How can one binder suit a surface where methionine, tyrosine and leucine side chains lie close to charged carboxylates? Nonpolar groups favor burial, while charges give up water only at a cost. This site on a Methanococcus Fe-Mo cluster-binding NifX family protein presents both, across strands, loops and part of a helix.

Target sequence, possibly one domain of the protein: MKVAVPMDMDTISDADSAKYFLIFKIEEKEVVDTKTLLTLEEMLKEKPNAVIINKREKFNGKMENYFCEKNDVDVCILEFIEGNLEKIE

Starting minibinder, 90 residues: SIPETVEVIYEHIGTAKYLRRLAQEGGDLEEIKLLLFINLHAAKGVVRKNVHRARKRGVSEEEINKEFRAAEEYWRVYEEVRGELLRALQ

The predicted pose of the binder on its target:
Amino acid sequence: MKVAVPMDMDTISDADSAKYFLIFKIEEKEVVDTKTLLTLEEMLKEKPNAVIINKREKFNGKMENYFCEKNDVDVCILEFIEGNLEKIE
Amino acid sequence: SIPETVEVIYEHIGTAKYLRRLAQEGGDLEEIKLLLFINLHAAKGVVRKNVHRARKRGVSEEEINKEFRAAEEYWRVYEEVRGELLRALQ
């Protein structure tokens, strides 16, 4: 599965304020690849299954949205893999 | 493969050193800082992909660790250069 994370500098952002995007490819609870993309359009073309954002406001209705209160992307992706992130409805 | 991973890490170190030079010459510090974070994640992605590919080809963990230990020196140099620059850009 693929998980998108909007980024600003070293912290997770929302998609509107993002400066770049990470795509994590996850297989069997392991990150097996990371892609770095500069635009929202490029990120959407990757068709990620989920997005992790720093706000509880849903970004895109075609993918699952998850909220991570912590700003560290490595922590948030691990919590996502373990099923510990809040899903935004 | 591992040799290709080392070569890409070399390119990322070169980019970080170039960004350090731009900062010393009065470049846009916010843009340089952003490019350093992007460069880090790109380098991490190459390592993750090549380790995954090696495992799928049946390369042993011992052999993977041996070859990546050879690359660890370059990765450490990368982290040192990046860390110095980020502290300077505070």

All structures here are predicted, and every outcome is computed from them rather than measured. Each mutant is compared with the parent, the best design so far, and its substitutions are carried forward only if it ranks higher. Residues belong to the binder unless marked as the target's.

## Mutant 1

Problem: Is R55N, written here as R55->N, predicted to bind better or worse than the parent?

Solution: Neither; it ranks about the same and is not kept. R55, on the binder's second helix, forms a salt bridge with target E30, whereas asparagine finds no lasting partner. That bridge appears dispensable.

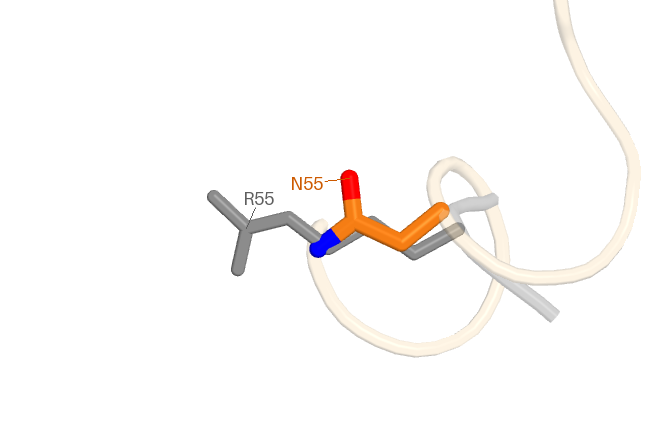
R55->N, with the old binder overlaid on the new pose, the old side chain gray and the new orange; target residues, blue in other close-ups, are too distant to appear. In every panel, a dashed line is a polar contact in that particular model; the description keeps to bonds found in a majority of the models.

## Mutant 2

Problem: Does L34->I with R55->L at least match the parent's predicted binding?

Solution: No, it falls short. L34 rests against target M9, K19 and Y20, but isoleucine misses Y20. L55 loses the bridge to target E30. Since that loss is tolerated in mutant 1, the altered branching at 34 is the likelier cause.

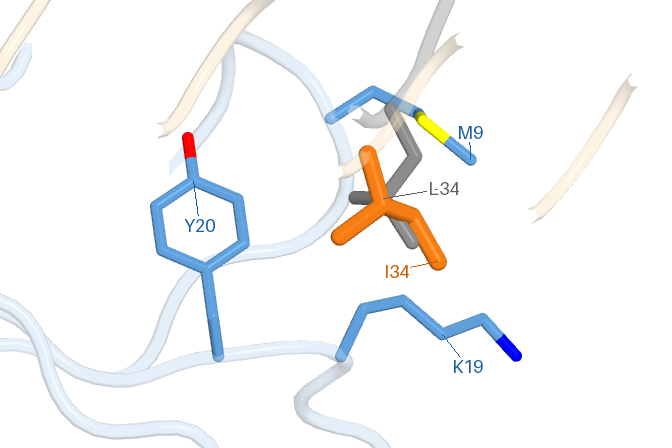
L34->I beside target M9, K19 and Y20.

## Mutant 3

Problem: True or false: H52->R is predicted to bind less tightly than the parent.

Solution: True, by a wide margin. Arginine retains histidine's contact with target V32 and adds a salt bridge to target E30. Elsewhere, however, L34 leaves target M9, K49 leaves target D33, and R48 loses its hydrogen bond to target T34. Accommodating arginine may shift the whole helix.

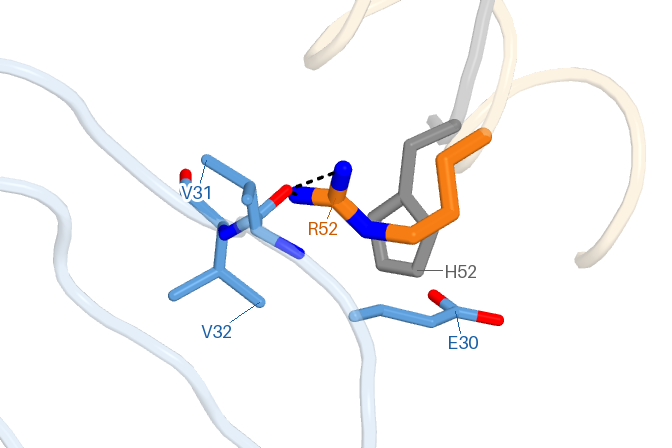
H52->R near target E30, V31 and V32, with the old binder overlaid on the new pose.

## Mutant 4

Problem: After R48->Y and H52->E, does predicted binding go down?

Solution: Yes, it does. Tyrosine lies against the target strand but lacks R48's hydrogen bond to target T34 and salt bridge to target D74. E52 still meets target V32, yet brings negative charge near target E27 and E30. Either change could be responsible.

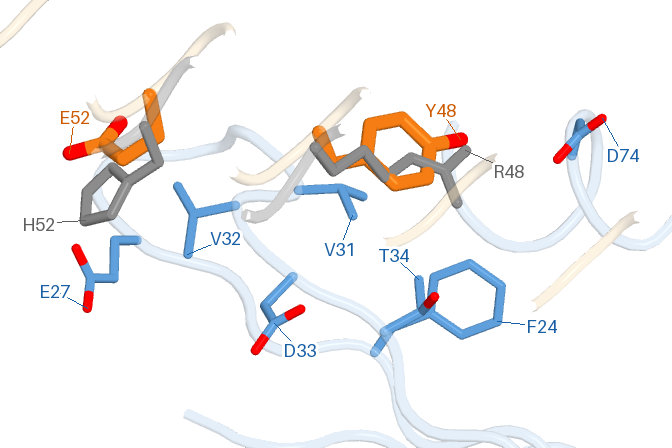
R48->Y and H52->E among target E27, V31, V32, T34 and D74.

## Mutant 5

Problem: Does K33->G with R55->Q make computed binding better or worse?

Solution: Worse. K33 leans on target M9, which glycine hardly reaches, and Q55 only grazes its former salt-bridge partner, target E30. Given mutant 1, glycine is the stronger suspect: it removes packing surface and tends to destabilize helices.

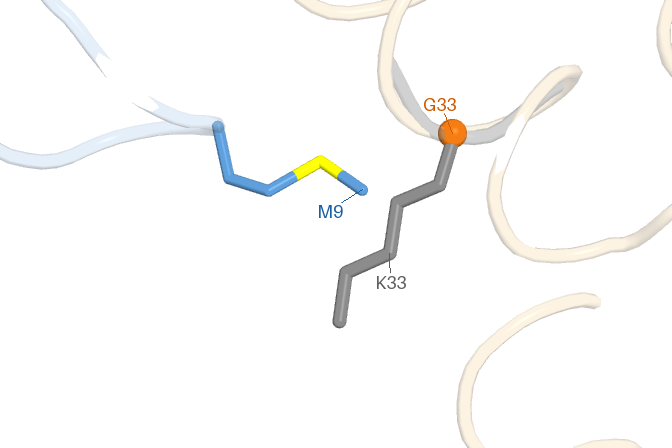
K33->G beside target M9.

## Mutant 6

Problem: Is H41->T with R48->Y expected to bind at least as well as the parent?

Solution: No, it misses that bar. H41 contacts target Y20 and L22, while the shorter threonine reaches only L22. Y48 again lacks arginine's polar links to target T34 and D74. The two effects cannot be separated.

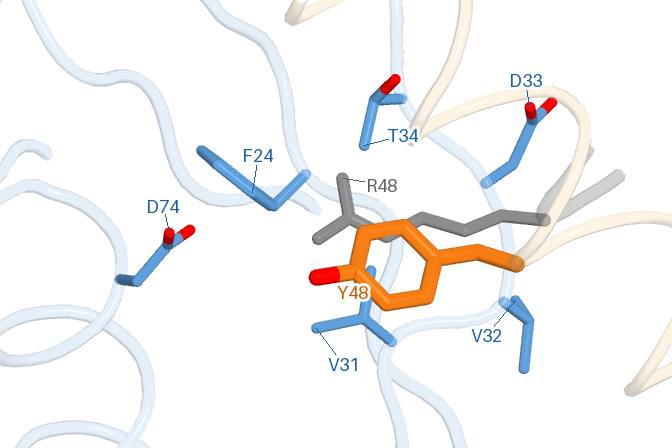
R48->Y near target V31, T34 and D74.

## Mutant 7

Problem: True or false: G45->Q weakens modelled binding.

Solution: True. Glycine only brushes target D33 and T34, whereas glutamine hydrogen-bonds to the former and to the backbone of the latter. Meanwhile, L34 loses target K19. Glycine may allow a close approach between helix and strand that is worth more than the added bonds.

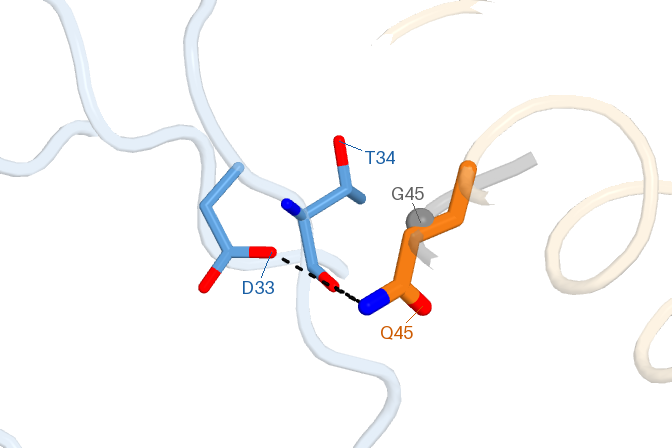
G45->Q beside target D33 and T34.

## Mutant 8

Problem: Does predicted binding fall after L34->A and K49->N?

Solution: Yes, it falls. A34 keeps target M9 but gives up target K19 and Y20. N49 preserves lysine's contact with target D33 and adds a hydrogen bond. The missing leucine bulk plausibly outweighs that gain, though neither substitution is tested alone.

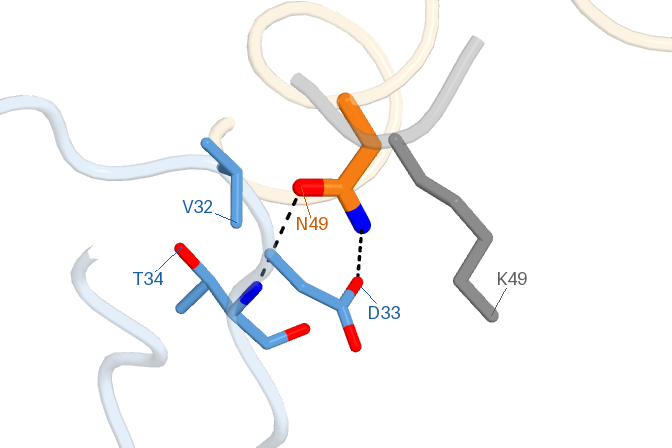
K49->N near target V32, D33 and T34.

## Mutant 9

Problem: Should I38->D with R48->T be expected to bind better or worse than the parent?

Solution: Far worse, and the binder can no longer be placed reliably. In the parent, I38 covers target Y20 and T36, while R48 links to target T34 and D74. Burying a carboxylate and removing a salt bridge could both be costly.

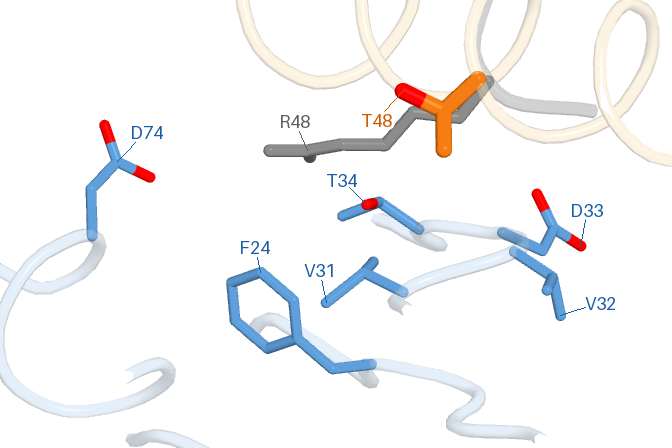
R48->T, overlaid on the parent's pose, near target V31, T34 and D74.

## Mutant 10

Problem: Does H41->L reach the standard set by the parent's predicted binding?

Solution: No, it falls far short. Histidine sits against target Y20 and L22, but the leucine mutant has no dependable binding geometry. This lone substitution suggests that hydrophobicity cannot replace histidine's flat shape or polar ring.

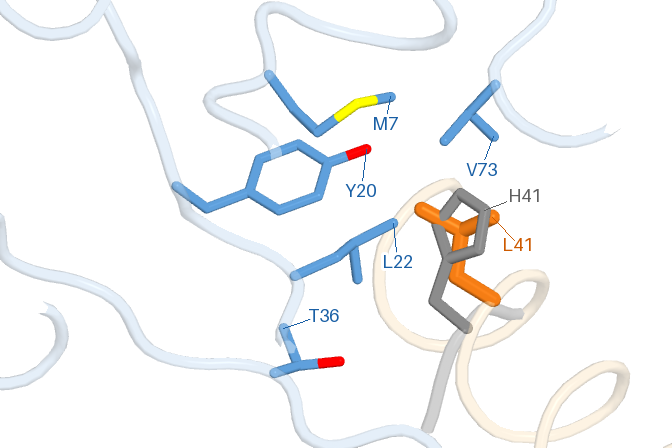
H41->L with target M7, Y20, L22, T36 and V73.

## Mutant 11

Problem: True or false: I38->M with A42->Q loosens predicted binding.

Solution: False; it is roughly equal, so the parent stays. Methionine retains isoleucine's contacts with target Y20 and T36 and reaches target L38. Glutamine settles against target T36, which alanine only skims. The extra contact brings no evident net benefit.

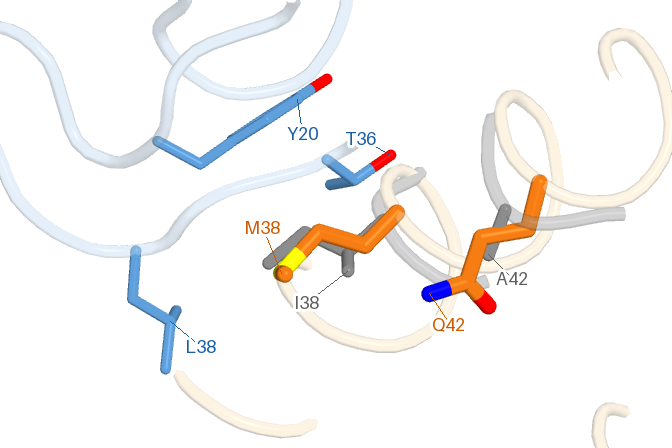
I38->M and A42->Q beside target Y20, T36 and L38.

## Mutant 12

Problem: With A42->S and G45->L, does computed binding decline?

Solution: Yes, steeply, leaving no trustworthy model of the contacts. The parent's A42 just reaches target T36, and G45 lies lightly against target D33 and T34. As with glutamine in mutant 7, bulk at 45 may obstruct the helix, although serine could contribute.

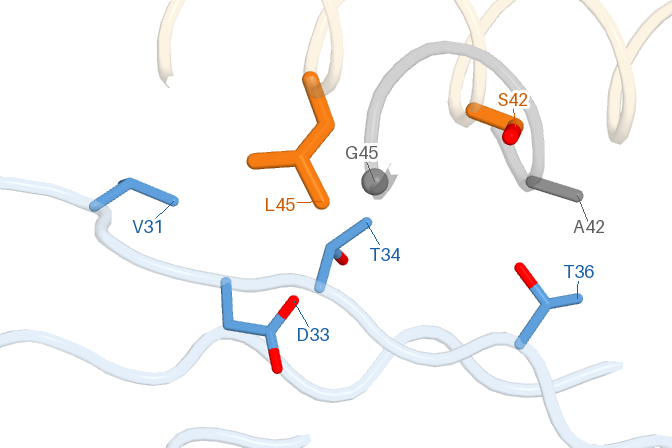
G45->L and A42->S with target V31, D33, T34 and T36.

## Mutant 13

Problem: Is predicted binding better or worse with I38->V and H52->E?

Solution: Much worse, and the binder's placement becomes uncertain. Valine shortens the side chain that covers target Y20 and T36. Glutamate replaces the histidine against target V32 and may repel nearby acids, as suspected in mutant 4.

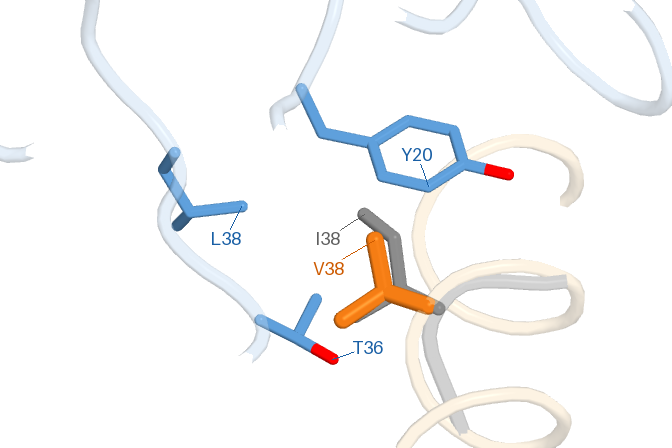
I38->V with target Y20, T36 and L38.

## Mutant 14

Problem: Is A42->Q with K49->R predicted to be at least as good as the parent?

Solution: Yes, it surpasses the parent and replaces it. R49 adds a salt bridge to lysine's contact with target D33, while Q42, like alanine, only skims target T36. R82, on the third helix, gains a bridge to target D10. These charge pairs plausibly help, but neither substitution is isolated.

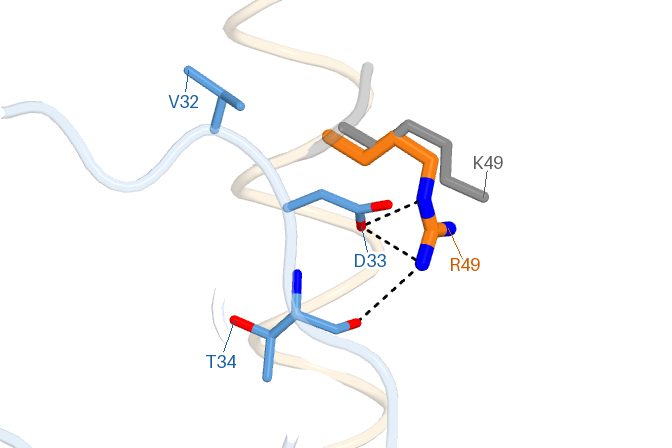
K49->R beside target V32, D33 and T34.

## Mutant 15

Problem: True or false: K33->N with R49->L has weaker predicted binding than this parent.

Solution: True. Asparagine keeps lysine's contact with target M9. L49 still touches target D33 and gains a backbone hydrogen bond to target V32, but cannot form arginine's salt bridge. The lost charge may matter, as may asparagine's poor fit to helices.

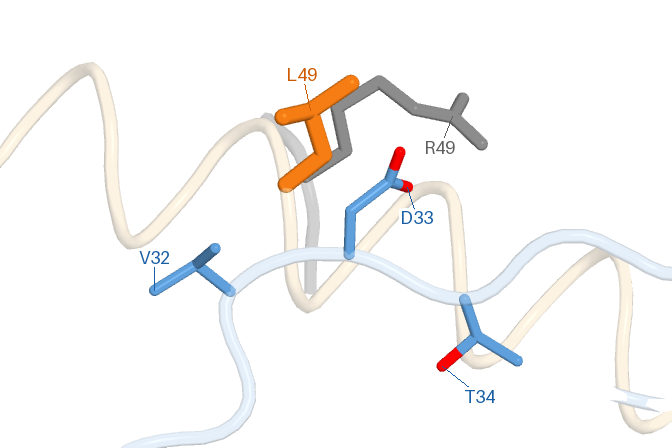
R49->L beside target V32, D33 and T34.

## Mutant 16

Problem: Does modelled binding go down after K33->L?

Solution: No, it goes up, and L33 joins the parent. Leucine touches target M9 more lightly than lysine does, so the contacts do not explain the gain. Removing charge beside a nonpolar patch while favoring a helix is one possibility.

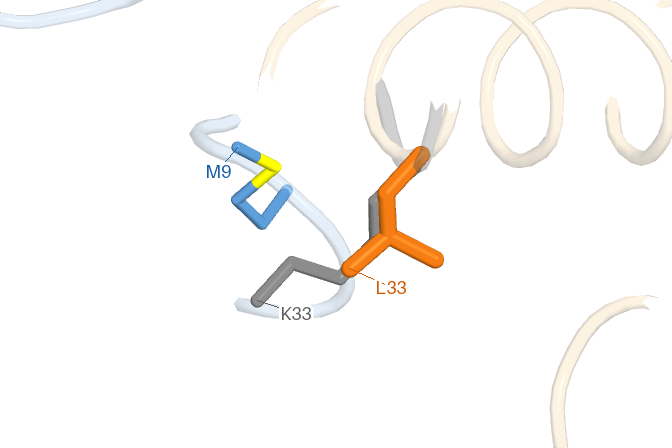
K33->L beside target M9.

## Mutant 17

Problem: Does H41->F with R49->K improve or worsen predicted binding?

Solution: It worsens it. Phenylalanine keeps target Y20 and L22 and adds target M7 and V73. K49 still bridges to target D33 but lacks the hydrogen bond that this parent's R49 makes to the backbone of target T34. The bridge from R82 to target D10 also disappears. Wider nonpolar contact apparently fails to offset the polar losses.

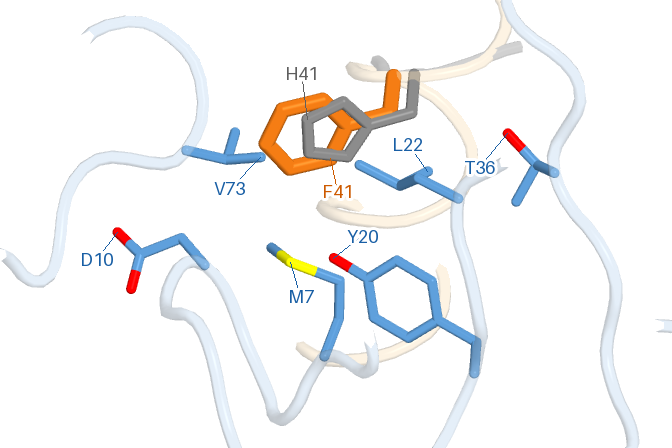
H41->F among target M7, Y20, L22 and V73.

## Mutant 18

Problem: Can F37->Y with E67->I match the parent's computed binding?

Solution: Yes, it exceeds it, and both substitutions are carried forward. Tyrosine lies against target M9 and D10, as phenylalanine does, and L33 now settles onto target M9. Position 67, on the third helix, has no persistent target contact before or after. The hydroxyl may suit this partly polar loop, or I67 may act through the binder's fold; the credit is unresolved.

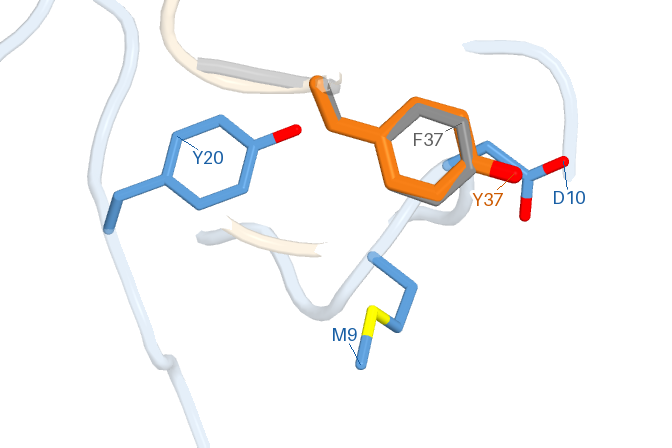
F37->Y near target M9, D10 and Y20.

## Mutant 19

Problem: True or false: L34->T with Y37->Q is expected to bind less tightly than the parent.

Solution: True, and the drop is large. Threonine keeps target Y20 but loses target M9 and K19. Glutamine retains tyrosine's partners and adds target Y20, though without a broad aromatic face. Poorer nonpolar coverage around target M9 is a likely cause.

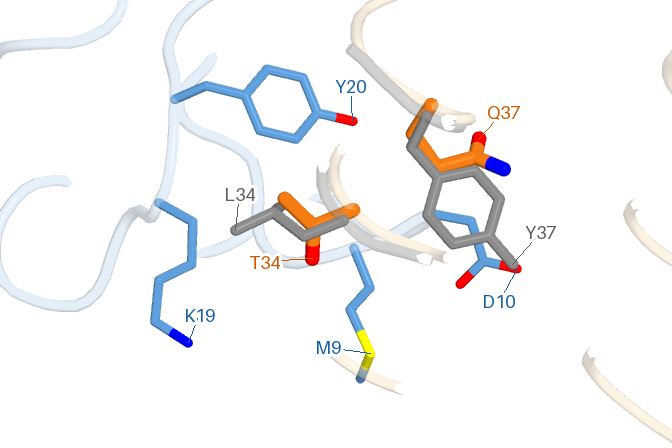
Y37->Q and L34->T beside target M9, D10, K19 and Y20.

## The resulting design

Mutant 18 is the best overall. It carries K33->L, F37->Y, A42->Q, K49->R and E67->I, has a confidently modelled interface, and is predicted to bind far better than the start.

Final sequence: SIPETVEVIYEHIGTAKYLRRLAQEGGDLEEILLLLYINLHQAKGVVRRNVHRARKRGVSEEEINKIFRAAEEYWRVYEEVRGELLRALQ

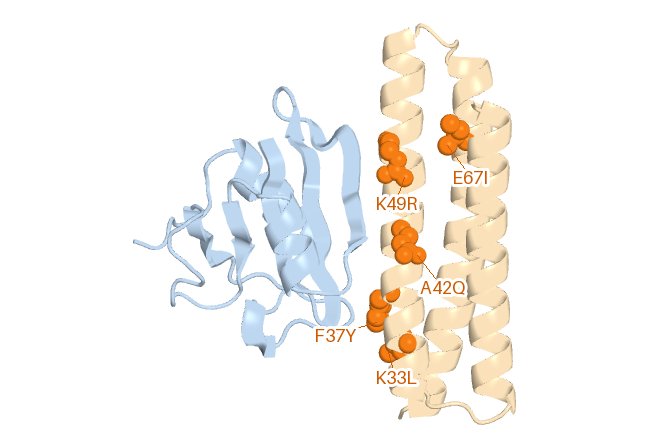
The whole final complex, with the target pale blue, the binder pale orange and side chains that differ from the start as orange spheres.

## What this target wants

The binder's second helix carries most of the interface. Around target M9 and Y20, the predictions favor leucine at 33 and 34, an aromatic residue at 37, and isoleucine or perhaps methionine at 38. Histidine is preferred at 41, against target Y20 and L22, and at 52, against target V32. Glycine suits 45, while 42 accommodates alanine or glutamine.

Toward the acidic residues, the predictions favor well-placed positive charges: K44 and R48 for target D74, R49 for target D33, and R82 for target D10, although 44 and 82 are never varied. Bridging to target E30 shows no benefit.

The clearest things to avoid, each tested alone, are leucine at 41, glutamine at 45 and arginine at 52. Paired substitutions also argue against small or beta-branched residues at 34, acids at 38 or 52, and replacing R48. Overall, the predictions favor side chains that preserve the fit of the whole helix over those that simply add local contacts.